The binding site on the ribonuclease VapC from Acidobacteriota poses a mixed chemical problem. Its strands, helices and loops place nonpolar side chains beside polar ones and beside backbone groups, so a binder must cover greasy surface without stranding hydrogen-bond partners. All structures and binding effects here are model predictions, and experiments might show otherwise.

Target sequence: MTSILIDSDILIEVSRGRDAGLVTKWDSLARSQAVLVCSPVTVAELWHGARPQEHKILEDLFAVIQCVPIDLEIGRRAGDYLRVFAKSHSVELGDALIAATASLHGLELWTRNRRHYPMKGLAFF

Starting nanobody (VHH): EVQLVESGGGLVQAGGSLRLSCAASGFTFDGYNSYWYRQAPGKEREWVAAIFFSGITIYADSVKGRFTISRDNSKNTVYLQMNSLKPEDTAVYYCNVRSLSGGRGAESYWGQGTQVTVSS

Numbering is sequential along each chain and follows no antibody scheme. Each variant is compared with the current lead, initially the starting nanobody.

## Variant 1: F53->K

According to the prediction, F53->K makes the binder much better at holding the target. In CDR2, F53 rests against target H105, whereas lysine lies along both H105 and G106. Elsewhere, binder R98 loses its hydrogen bond to the backbone of target T2. A flexible chain with a polar tip may suit this helix-to-loop junction better than a rigid ring. The variant becomes the current lead.

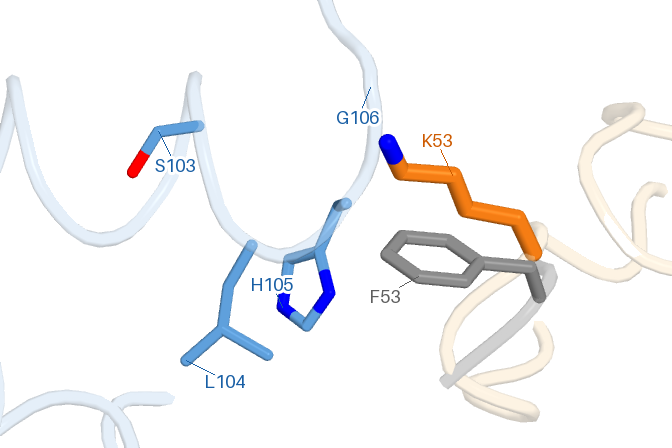
F53->K near target S103, L104, H105 and G106, with the old side chain gray, the new one orange and target residues blue. The close-ups each come from a single predicted structure, whose polar contacts are dashed; the discussion ignores those that don't recur across predictions.

## Variant 2: N33->G

N33->G is a large predicted regression from the current lead. In CDR1, N33 hydrogen-bonds to the backbone of target H105 and G106. Glycine has no side chain to do this, which probably explains why the variant has no reliable modelled placement. N33 is retained.

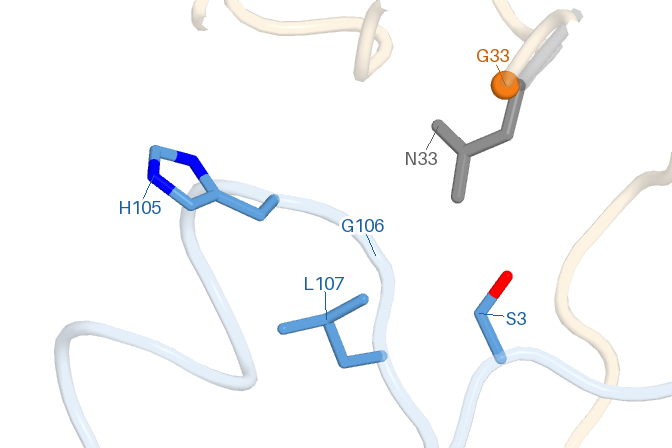
N33->G near target S3, H105, G106 and L107.

## Variant 3: R98->N

R98->N pushes predicted binding upward. In CDR3, R98 hydrogen-bonds to the backbone of target M1 and leans on M1 and T2. Asparagine keeps the bond but gives up the packing. A short, neutral amide may supply that bond at less cost in flexibility, though the contacts alone do not explain the gain. The mutation is carried forward.

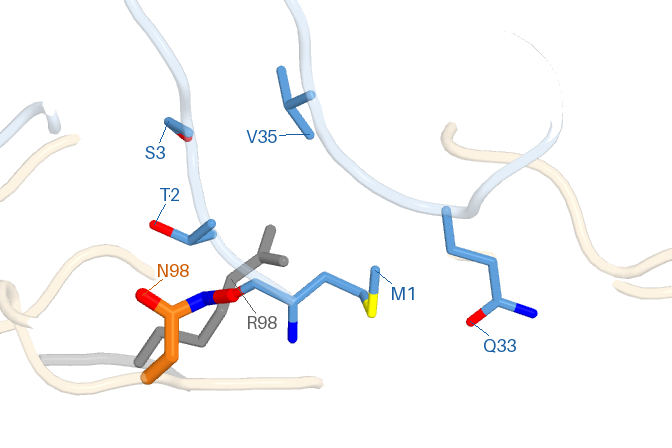
R98->N near target M1, T2, S3, Q33 and V35.

## Variant 4: S54->E

The prediction has S54->E holding the target far less well. S54 in CDR2 sits against target L104 and H105 and hydrogen-bonds to H105. With glutamate, no dependable complex emerges, possibly because a longer, charged side chain cannot fit where the small hydroxyl does. S54 stays.

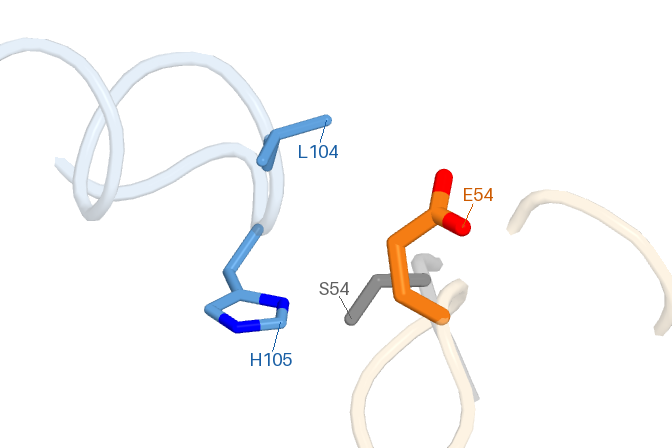
S54->E near target L104 and H105.

## Variant 5: N98->L

Against the current lead, N98->L is a large computed step back. Leucine is close to asparagine in size, but its side chain cannot hydrogen-bond to the backbone of target M1. The variant's position on the target becomes uncertain, suggesting that polarity matters here. It is discarded.

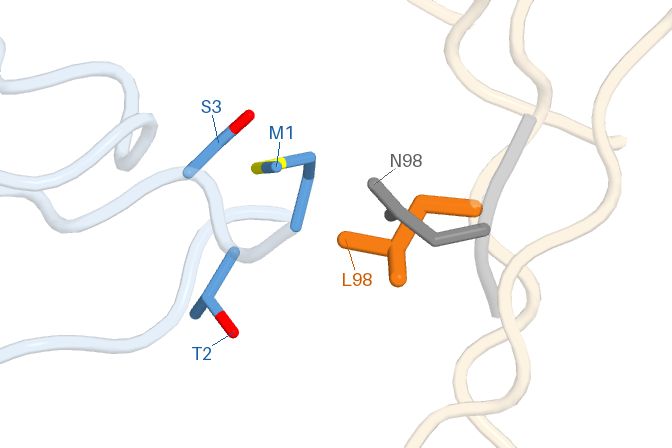
N98->L near target M1, T2 and S3.

## Variant 6: N33->T

N33->T drives predicted binding sharply downward. As with glycine, the model finds no convincing arrangement. Threonine is polar, but shorter and branched, so it probably cannot reproduce the bonds from N33 to the backbone of target H105 and G106. The lead is unchanged.

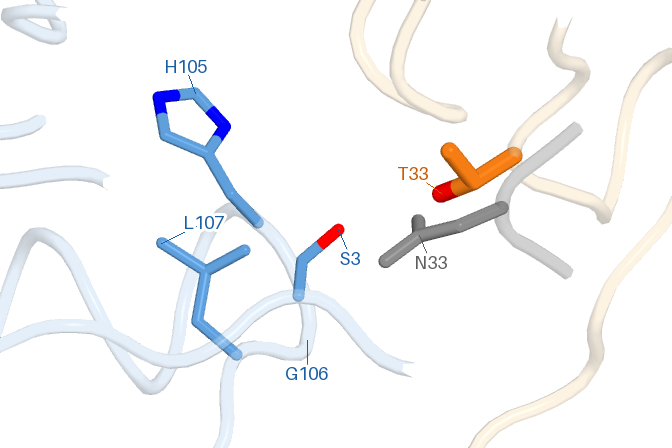
N33->T near target S3, H105, G106 and L107.

## Variant 7: N98->F

According to the prediction, N98->F leaves the binder much worse at holding the target. A bulky ring replaces the amide that bonds to the backbone of target M1, and no trustworthy docking results. Like leucine, phenylalanine lacks a polar group, the likely shared cause. N98 remains.

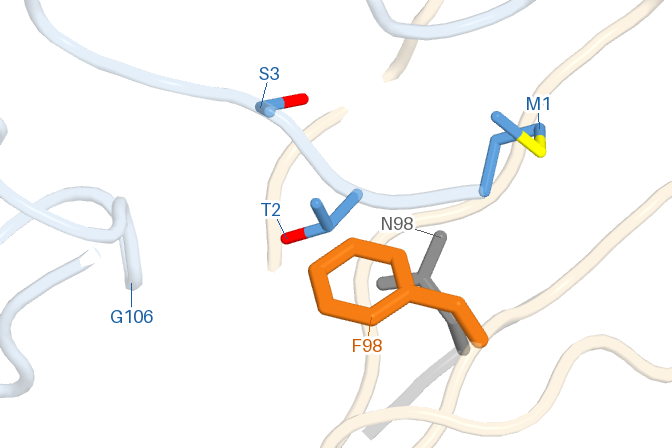
N98->F, laid onto the earlier design's pose, near target M1, T2, S3 and G106.

## Variant 8: F52->K

F52->K marks a steep predicted decline from the current lead. F52 in CDR2 nestles against target S3, H105 and L107, while the lysine variant cannot be placed with confidence. Lysine removes the ring and plausibly puts a charge in a sheltered spot that prefers a nonpolar group. F52 is kept.

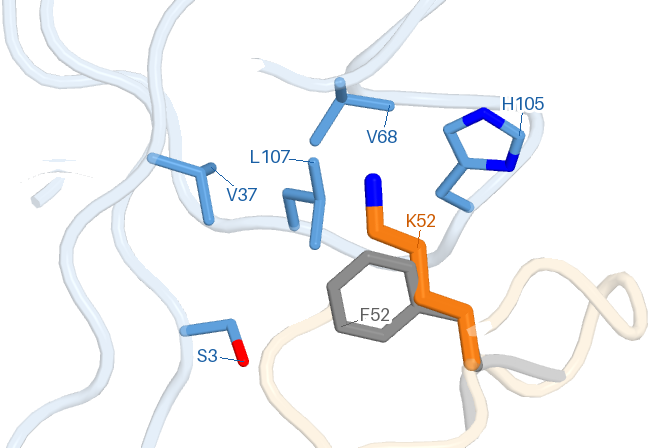
F52->K, laid onto the earlier design's pose, near target S3, V37, V68, H105 and L107.

## Variant 9: S108->N

S108->N leaves predicted binding about where it was. Both side chains at this CDR3 position only graze target M1, so exchanging one small polar group for another probably alters little. The mutation is not adopted.

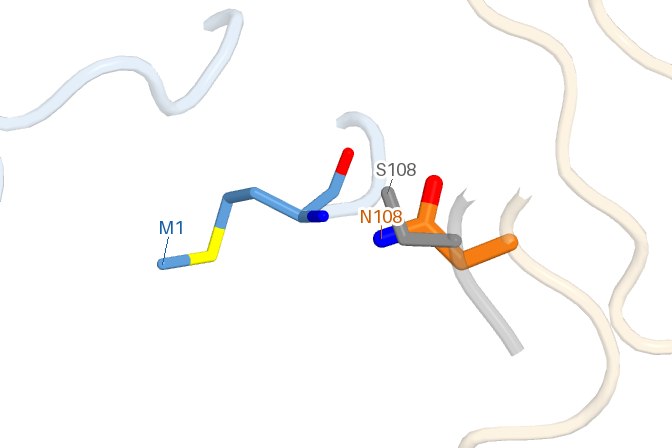
S108->N near target M1.

## Variant 10: I56->Y

By the model's account, I56->Y makes the binder better at holding the target. In the current lead, I56 of CDR2 touches target H105, whereas tyrosine also covers V68 and P69. Aromatic rings pack well on valine and proline, and this wider coverage appears to outweigh a lost contact between binder L100 and target L107. The variant becomes the current lead.

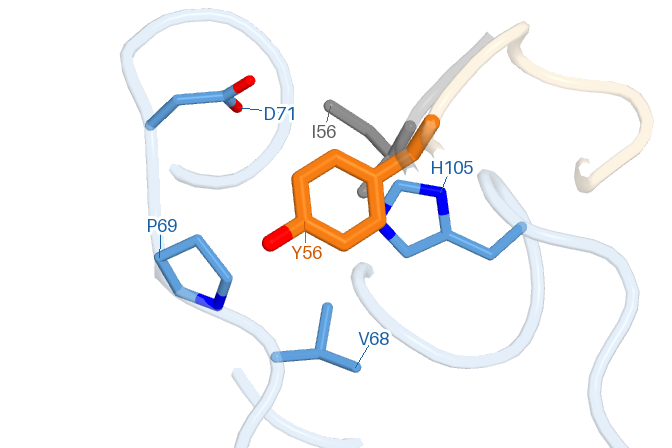
I56->Y near target V68, P69, D71 and H105.

## Variant 11: F52->Y

Relative to the current lead, F52->Y is a major predicted setback. Tyrosine preserves the packing on target S3, H105 and L107 and adds a hydrogen bond to S3, while binder N98 gains contact with target T2. These contacts do not explain the loss. Together with the lysine result, it suggests that burying a polar group here is costly, even with a bonding partner. F52 stays.

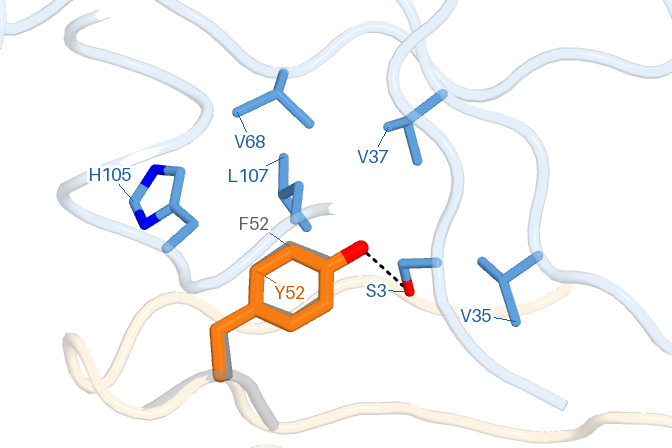
F52->Y near target S3, V35, V37, V68, H105 and L107.

## Variant 12: I58->L

I58->L moves computed binding neither up nor down appreciably. Either isomer at this CDR2 position rests on target Q66, so the contact seems indifferent to where the side chain branches. I58 is retained.

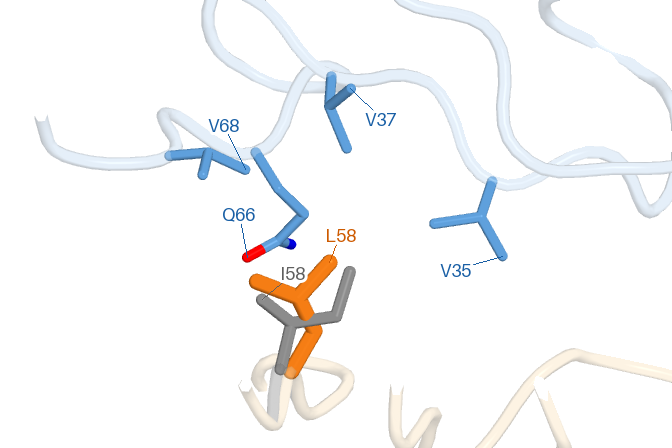
I58->L near target V35, V37, Q66 and V68.

## Variant 13: Y56->E

The prediction makes Y56->E far worse at holding the target. The ring spanning target V68, P69 and H105 is gone, and no reliable binding geometry is found. A carboxylate presumably suits this largely nonpolar patch less than either isoleucine or tyrosine. The lead keeps Y56.

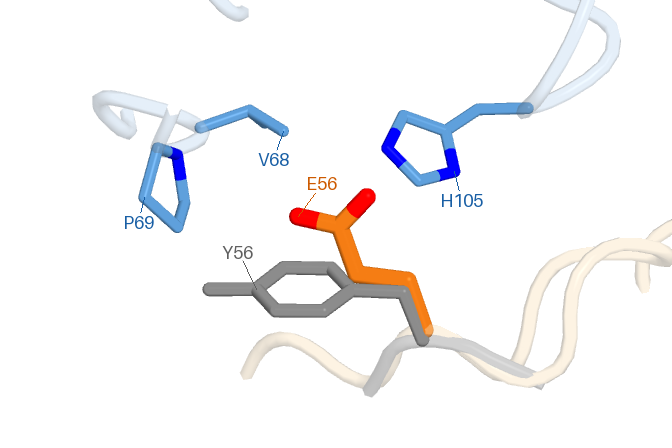
Y56->E, laid onto the earlier design's pose, near target V68, P69 and H105.

## Variant 14: R104->G

R104->G represents essentially no predicted change from the current lead. Neither residue at this CDR3 position makes lasting contact with the target, which probably explains why a large, charged side chain is dispensable. The mutation is not carried forward.

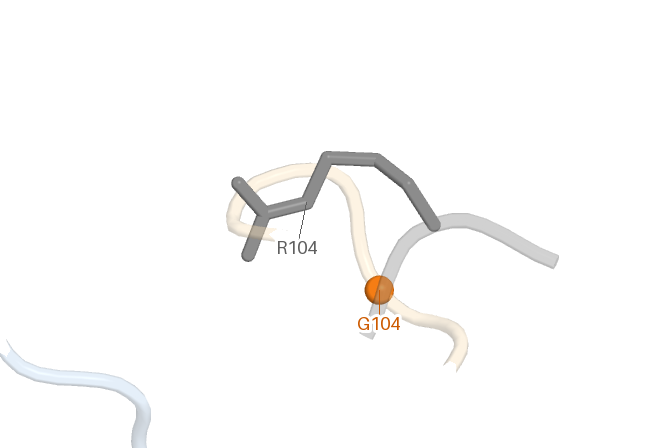
R104->G, with no target residue close enough to be drawn.

## Variant 15: N98->L

N98->L, now in the lead carrying Y56, pushes predicted binding downward. N98 both touches target M1 and bonds to its backbone. Leucine packs against M1 and T2 but forfeits the bond, apparently a poor trade. The loss is milder than before, perhaps because Y56 helps hold the complex in place. N98 stays.

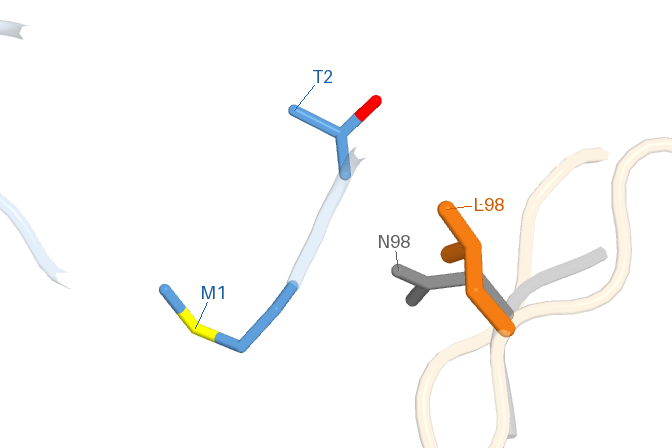
N98->L near target M1 and T2.

## Variant 16: N98->F

According to the prediction, N98->F also makes the Y56-containing binder worse at holding the target, though less severely than it did the earlier lead. The ring lies against target M1 and T2 without the amide's hydrogen bond. Extra nonpolar contact again seems unable to replace it, and the variant is set aside.

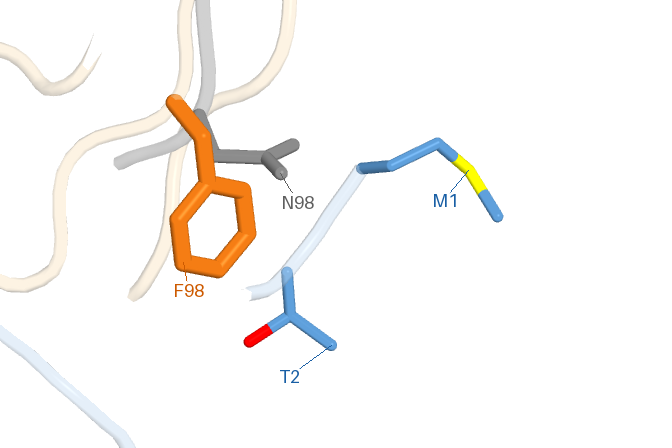
N98->F near target M1 and T2.

## The final design

The best design overall combines F53->K, I56->Y and R98->N. It is predicted to bind far better than the starting nanobody, with a confidently modelled interface.

Final sequence: EVQLVESGGGLVQAGGSLRLSCAASGFTFDGYNSYWYRQAPGKEREWVAAIFKSGYTIYADSVKGRFTISRDNSKNTVYLQMNSLKPEDTAVYYCNVNSLSGGRGAESYWGQGTQVTVSS

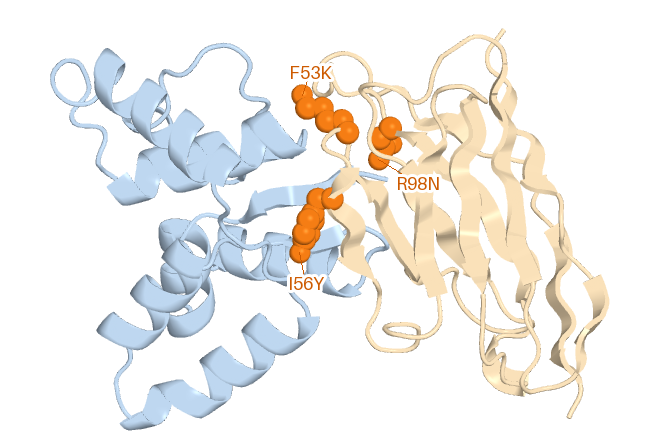
The whole final complex, with the target pale blue, the binder pale orange and side chains that differ from the start as orange spheres.

## What the target wants

The predictions favor a binder centered on target H105 and its neighbors. Binder N33 supplies an amide for the backbone of H105 and G106, F52 a nonpolar ring against S3, H105 and L107, and S54 a small hydroxyl for H105. Binder position 53 does better with lysine, which in the final model also bonds to the backbone of target S103. Position 56 favors a broad aromatic side chain over target V68 and P69, and position 98 a compact polar one that bonds to the backbone of target M1.

Binder Y35, Y37, R45 and W47 extend the interface across target S3, Q33, V35 and Q66, but their preferences are untested. Positions 58, 104 and 108 tolerate the mutations tried without benefit. The predictions argue against shortening N33, adding charge or a hydroxyl at 52, placing glutamate at 54 or 56, and trading the hydrogen bond at 98 for nonpolar packing.